# Side-chain swaps in a minibinder against the co-chaperone HscB

The target was the Fe-S protein assembly co-chaperone HscB from Armatimonadota.

Target sequence: MRHLIHREVDPANDPIGARQSSPVSLTMPDPLQPLSSTASYFELLGVSVAADDAALTRRFHILSRLYHPDRWATADAETQTTALDSSALVNDAYRTLKDPFTRAEYLLRRERSTRPDDTKDSAAKPPQELFAQVLELQEALMEYQEARLDEEKATMARLRPTLEEAKGEFEAAYAGLADKLRALFARWDAGDDRETLLDELAGISGTRGYLRRVLTNLNGTLG

Starting binder sequence: MSREELLAQLREVMEQFARLMEEEREDAKESGDDNRWIDGPFFILIIRQYARLIQKLLRKLFR

A model of the two together, with the target as the first chain:
């Protein structure tokens, strides 16, 4: 449900400045209502879980202008505080939802606070193929690092193409996670089973953390 | 490798390990407390990797 922007009449277009005089005359017919502290960020911005960047940016700009402190500079202190609090919340929502990974983490935290506790056993495990790839990589990486310390240049040269190929594969897998999240968000909006989607979401989030650390290790080693 | 070079390598290895642990801590903070991936086999592999590397460097330093 959309909050204060539903009417598209906003206090920015009602001329507080054009008609306003003293604070006493700021009793406008359009009351500023505080944003709900229990509403999700999706509800606060009036967007779906799968909202694209354009939709988020449009809603962010509309709400940012509505709650901008300059619009309420001549209002009473309570109204100014409400506008500041609402502006900060809109900024938090936008920053969180703009990135698919922080959006996913937010959705997980919000939904798990309301889920039955028996879902802990359904947490996704890493794909078996990914784990096997990392084990093979780990052996080559340790051999490479030890060769570097021993200044064994022939061993380093032999291993480097394998490590660079693995790095490229993990970089591609990491880059593909954002697309998997966007597809998951679309399935969420389509009404697919929430328990299944939350398990997949947790798995993607864990895989991202796993790949991030593998890539940090490779980059630090390969230089 | 000179003693100074070995000490520089030890510092670099410890900084790389610290960077990986800081990433782990940040991911755990963002994901909350029920992220089982933090305790998974990759964490064990990282610890094993850097322990071996540090042990090798220390043996070279104290020969």
């Amino acid at each position: 449900m959309r909050h204060l922007i539903h009417r598209e009449v906003d206090p920015a277009n009602d001329p507080i400045g054009a008609r306003q005089s003293s604070p006493v005359s700021l009793t406008m017919p359009d009351p500023l209502q505080p944003l709900s502290s229990t509403a999700s960020y999706f509800e606060l911005l009036g967007v779906s879980v799968a909202a694209d960047d354009a939709a988020l940016t449009r809603r962010f700009h509309i709400l940012s202008r509505l709650y901008h402190p300059d619009r309420w500079a001549t209002a009473d202190a309570e109204t100014q505080t409400t506008a500041l609090d609402s502006s900060a919340l809109v900024n938090d929502a936008y920053r969180t939802l703009k990135d698919p990974f922080t959006r996913a983490e937010y959705l997980l935290r919000r939904e798990r606070s309301t889920r039955p506790d028996d879902t802990k056993d359904s947490a996704a495990k890493p794909p078996q193929e990914l784990f096997a790839q990392v084990l093979e990589l780990q052996e080559a990486l340790m051999e490479y690092q030890e060769a570097r310390l021993d200044e064994e240049k022939a061993t380093m040269a032999r291993l480097r193409p394998t490590l660079e190929e693995a790095k490229g594969e993990f970089e591609a897998a990491y880059a593909g996670l954002a697309d998997k999240l966007r597809a998951l968000f679309a399935r969420w909006d389509a009404g697919d089973d929430r328990e299944t989607l939350l398990d997949e979401l947790a798995g993607i989030s864990g895989t991202r953390g796993y790949l991030r650390r593998v890539l940090t290790n490779l980059n630090g080693t390969l230089g | 490798m000179s003693r100074e070079e070995l000490l520089a390598q030890l510092r670099e290895v410890m900084e790389q390990f610290a960077r990986l642990m800081e990433e782990e801590r940040e991911d755990a903070k963002e994901s909350g407390d029920d992220n089982r991936w933090i305790d998974g086999p990759f964490f064990i592999l990282i610890i094993r990797q850097y322990a071996r590397l540090i042990q090798k460097l220390l043996r070279k330093l104290f020969r």

All structures and effects on binding here were predicted by computer, not measured.

## 1. Leu20Ala and Glu23Leu

Swapping Leu20Ala and Glu23Leu into the binder's first helix weakened predicted binding. Leu20 had rested against target Arg213, Thr216 and Asn217, whereas alanine made no lasting contact. Leu23 still touched target Arg212, but lost glutamate's salt bridge to it and a hydrogen bond to Thr216. Either swap could have been responsible, and the starting sequence remained the working design.

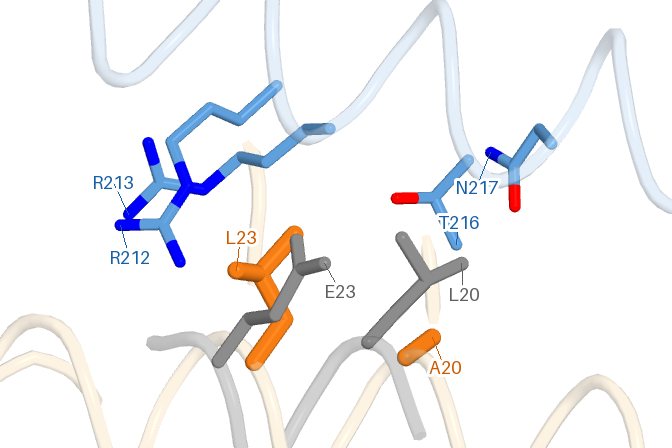
Leu20Ala and Glu23Leu by target Arg212, Arg213, Thr216 and Asn217, with old side chains gray, new ones orange and target residues blue. Only one of the repeated predictions is pictured each time, with dashes for its possible hydrogen bonds; some don't hold up in repeat predictions, and the text doesn't count them.

## 2. Phe42Ile and Leu45Ala

In the second helix, Phe42Ile with Leu45Ala left the prediction essentially unchanged. Ile42 kept target Val134 and Tyr210 as neighbors and traded Arg213 and Val214 for Phe131 and Leu135. Ala45 only grazed target Leu135 and Gln138, where leucine had packed. The new hydrophobic contacts may have offset the losses. Neither swap was kept.

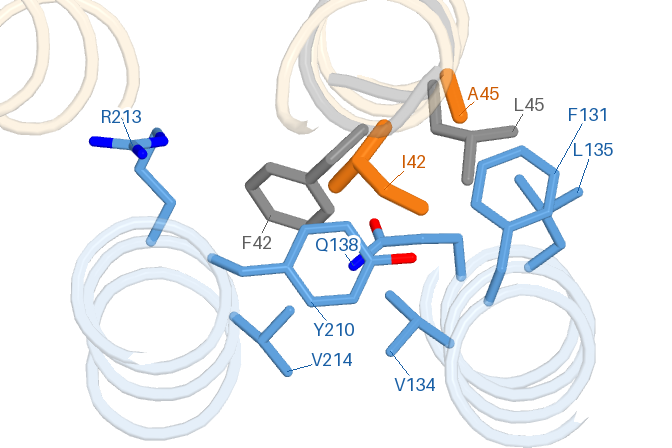
Phe42Ile and Leu45Ala among target Phe131, Val134, Leu135, Gln138 and Tyr210.

## 3. Leu20Val and Leu45Phe

The variant with Leu20Val and Leu45Phe came out behind in the prediction. The shorter Val20 no longer reached target Asn217, while Phe45 kept leucine's packing partners but lost a backbone hydrogen bond to target Gln138. Binder Gln49 also exchanged its hydrogen bonds to target Gln145 and Asn217 for one to Glu139, suggesting a disturbed polar network.

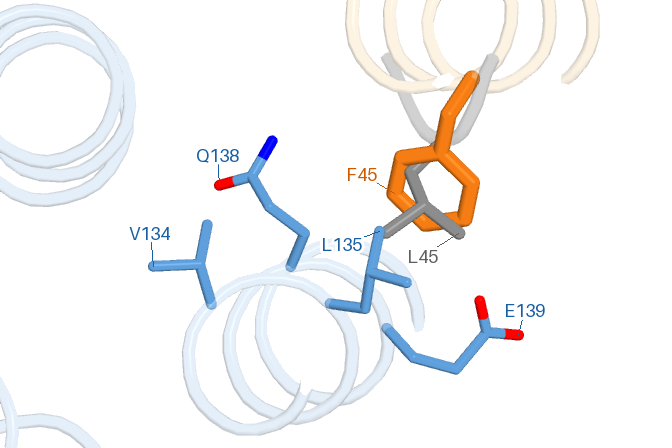
Leu45Phe beside target Val134, Leu135, Gln138 and Glu139.

## 4. Asp34Trp and Phe42Trp

Asp34Trp and Phe42Trp together were predicted to impair binding. Binder loop position 34 had no stable target contact before or after, and Trp42 met the same residues as phenylalanine. Elsewhere, binder Leu20 lost its contact with target Arg213, and binder Glu26 its salt bridge to Arg212. The larger ring may have nudged the first helix.

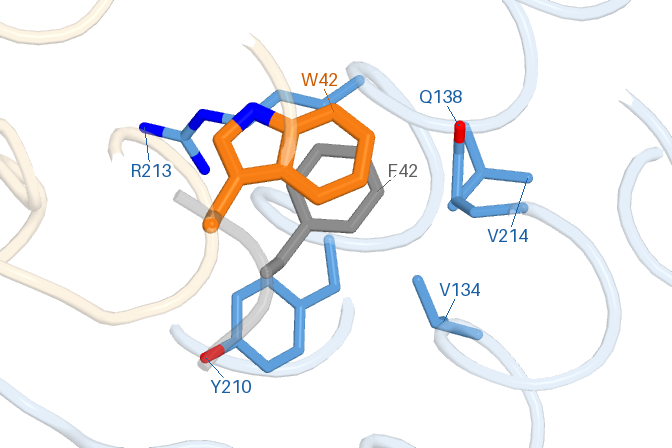
Phe42Trp with target Val134, Tyr210, Arg213 and Val214.

## 5. Arg52Lys and Lys56Phe

With Arg52Lys and Lys56Phe, predicted binding was far weaker. Arg52 had formed a salt bridge with target Glu146, and Lys56 one with Asp150. Removing a positive charge beside this acidic patch was a plausible cost, but the complex could not be modelled reliably enough to check.

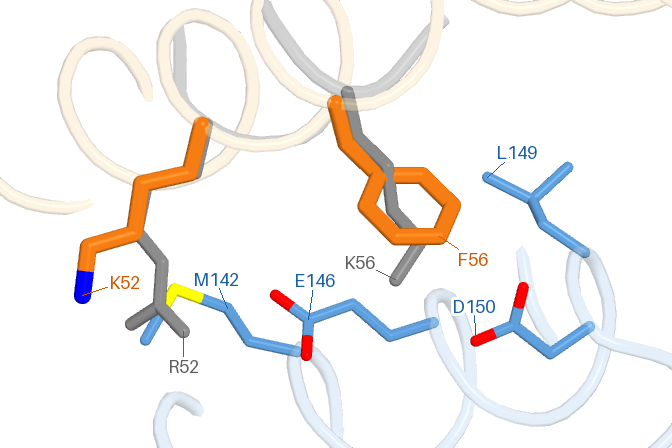
Arg52Lys and Lys56Phe near target Met142, Glu146, Leu149 and Asp150.

## 6. Leu20Asn and Lys56His

The predicted effect of Leu20Asn plus Lys56His was roughly neutral. Asn20 gave up leucine's packing and only brushed target Asn217, while His56 replaced the salt bridge to target Asp150 with a hydrogen bond. New contacts, including binder Gln9 bonding to the backbone of target Leu149, may have compensated. The working design stayed the same.

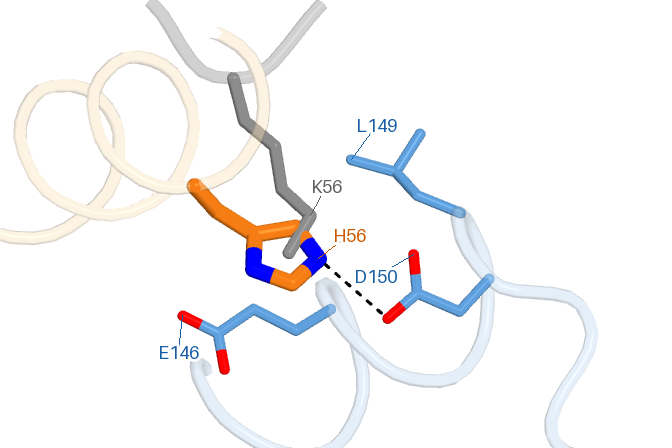
Lys56His next to target Glu146, Leu149 and Asp150.

## 7. Leu20Tyr and Leu45Gln

Leu20Tyr combined with Leu45Gln was expected to reduce affinity sharply. The two leucines had packed against separate stretches of the target, around Thr216 and Leu135. A bulky ring at one site and a polar amide at the other may have spoiled the fit, although no dependable bound structure emerged to show how.

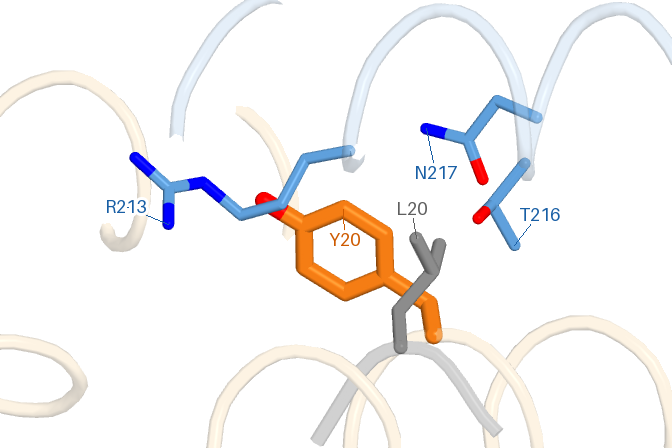
Leu20Tyr alongside target Arg213, Thr216 and Asn217.

## 8. Met1Ile and Leu53Lys

Met1Ile and Leu53Lys put this variant far behind in the prediction. Met1 had made only glancing contact, whereas Leu53 had lain against target Gln145 and Leu149. That made a charge in a packed position the likelier cause, but the swaps were not separated and the binder's placement was uncertain.

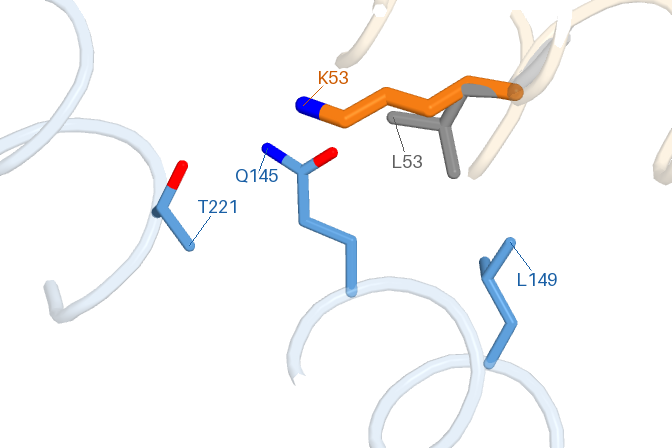
Leu53Lys with target Gln145, Leu149 and Thr221.

## 9. Leu20Gln and Leu57Ile

Leu20Gln and Leu57Ile were predicted to improve binding. Gln20 preserved the packing against target Thr216 and Asn217 and added hydrogen bonds to the backbone of Arg213 and Asn217. Ile57 sat against target Leu149 as leucine had. Glutamine's combination of reach and a polar tip probably helped, though it was not tested alone. Both swaps entered the working design.

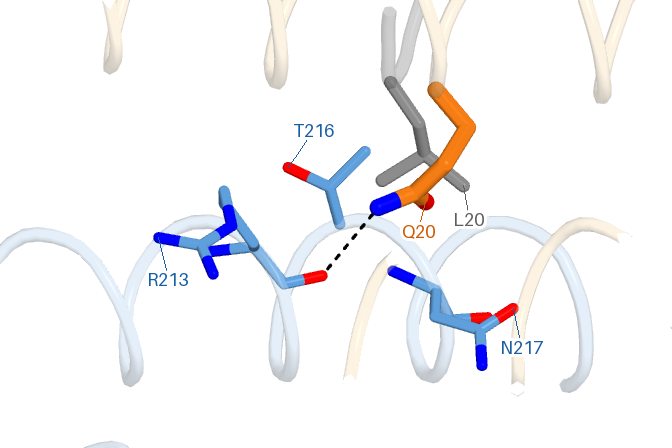
Leu20Gln beside target Arg213, Thr216 and Asn217.

## 10. Glu23Ile and Phe42Leu

Adding Glu23Ile and Phe42Leu made predicted binding stronger. Ile23 kept the packing against target Arg212, Arg213 and Thr216 without the salt bridge to Arg212, which now paired with binder Glu26. Leu42 held on to target Val134, Tyr210 and Arg213, but not Val214. Arginine has a greasy stem, so isoleucine may have suited that surface while nearby acids met the charged tips. Both swaps were carried forward.

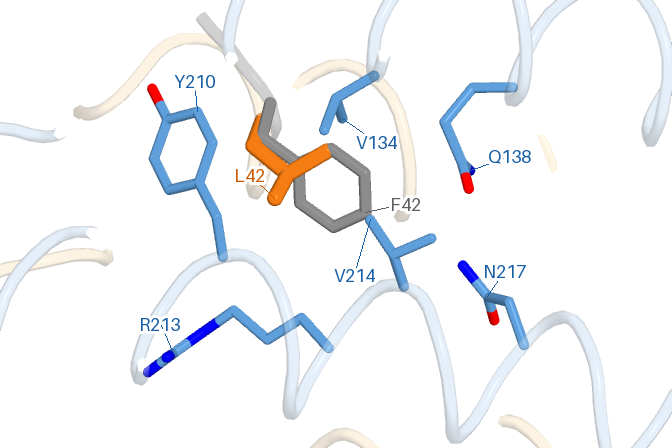
Phe42Leu among target Val134, Tyr210, Arg213 and Val214.

## 11. Glu12Lys and Glu24Lys

Two charge reversals, Glu12Lys and Glu24Lys, came out about level with the working design in the prediction. Lys12 brought a like charge near target Arg148, and Lys24 lost the salt bridge to target Arg213. New contacts from binder Arg19 and Gln20 may have balanced these apparent costs. Neither swap was retained.

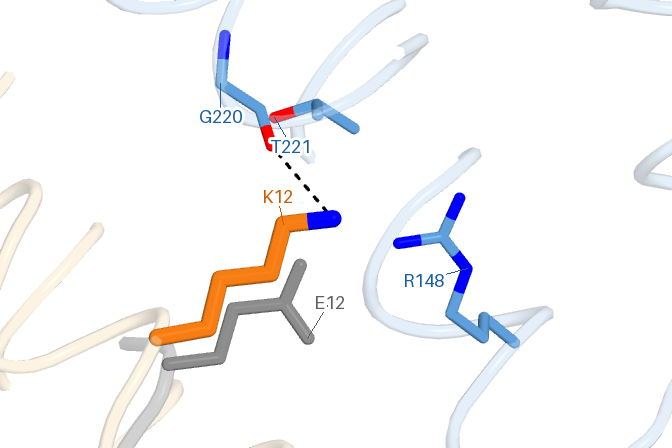
Glu12Lys near target Arg148, Gly220 and Thr221.

## 12. Gln9Val and Gln16Asn

Gln9Val with Gln16Asn was expected to enhance affinity. Val9 packed against target Arg148 as well as Leu149. Asn16 stayed against target Gly220 and gained a hydrogen bond to its backbone, which glycine tends to leave accessible. Either gain could have mattered, and both swaps joined the working design.

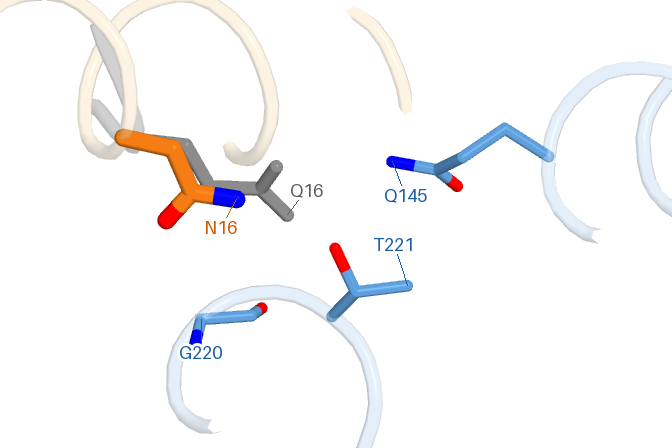
Gln16Asn by target Gln145, Gly220 and Thr221.

## 13. Gln20Thr and Lys56Tyr

For Gln20Thr and Lys56Tyr, the predicted effect was negative. Thr20 still bonded to target Asn217 but no longer to the backbone of Arg213, perhaps for lack of reach. Tyr56 made a hydrogen bond to target Asp150 in place of the salt bridge. The His56 variant had tolerated a similar exchange, so lost charge alone was a doubtful explanation.

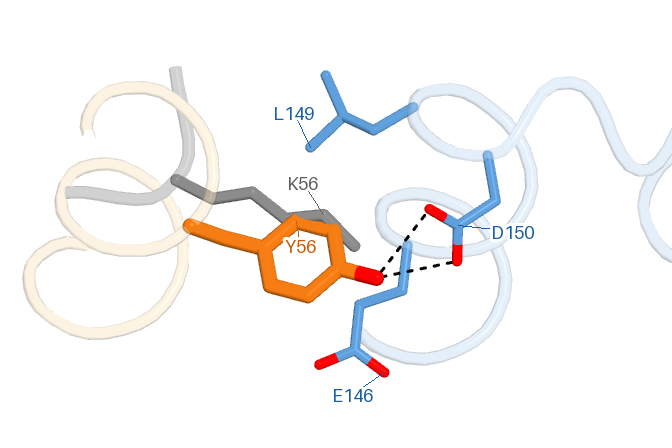
Lys56Tyr next to target Glu146, Leu149 and Asp150.

## 14. Asp27Gly and Ser31Val

Predicted binding weakened with Asp27Gly and Ser31Val. Glycine erased the salt bridges to target Arg212 and Arg213 and may also have loosened the helix. Val31 gained packing against target Glu105, but the binder's loop lost contacts through Arg36 and Trp37.

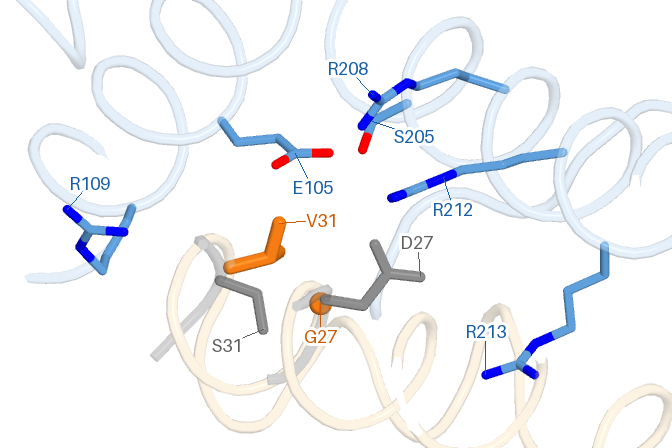
Asp27Gly and Ser31Val with target Glu105, Arg109, Arg212 and Arg213.

## 15. Leu42Arg and Ile46Val

The pairing of Leu42Arg and Ile46Val was predicted to impair binding. Arg42 lost leucine's contact with target Val134 and set a positive charge beside target Arg213. Binder position 46 touched the target only lightly before and after, so arginine in a largely hydrophobic site seemed the likelier problem.

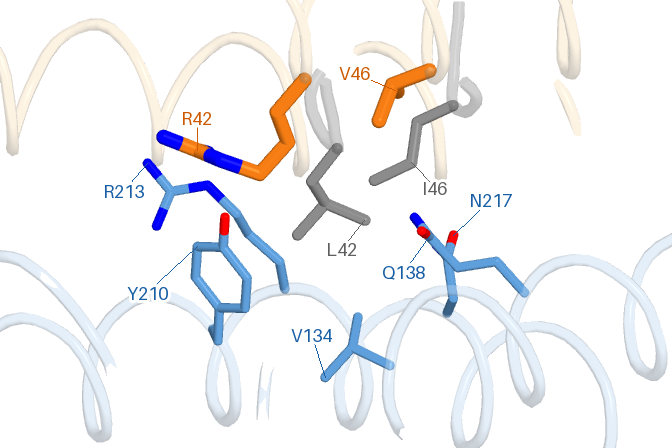
Leu42Arg and Ile46Val among target Val134, Gln138, Tyr210 and Arg213.

## The final design and what the predictions favored

Variant 12 was the best overall, with predicted binding far stronger than at the start. It carried Gln9Val, Gln16Asn, Leu20Gln, Glu23Ile, Phe42Leu and Leu57Ile.

Final sequence: MSREELLAVLREVMENFARQMEIEREDAKESGDDNRWIDGPLFILIIRQYARLIQKILRKLFR

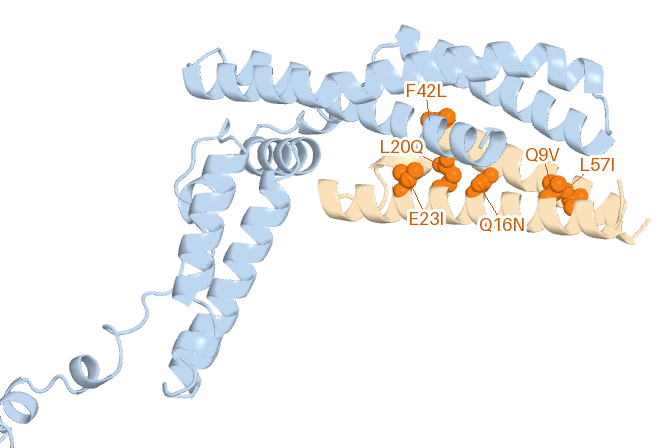
The final complex, with the target pale blue, the binder pale orange and side chains that differ from the start as orange spheres.

Because swaps came in pairs, preferences at single positions were inferences. Along the binder's first helix, the predictions favored valine at 9 against target Arg148 and Leu149, and amides able to bond to the target backbone: asparagine at 16 and glutamine at 20. Target Arg212 and Arg213 were best met by isoleucine at binder position 23, with acids at 26 and 27.

On the second helix, they favored a medium-sized hydrophobic residue at 42 against target Val134 and Tyr210, and aliphatic residues at 53 and 57 along target Met142, Gln145 and Leu149. Basic residues at binder positions 52, 56 and 60 complemented target Glu146 and Asp150.

The predictions argued against alanine, valine or threonine at binder position 20, glycine at 27, and tryptophan or arginine at 42. The steepest predicted losses came in variants with tyrosine at 20 plus glutamine at 45, lysine at 52 plus phenylalanine at 56, and isoleucine at 1 plus lysine at 53.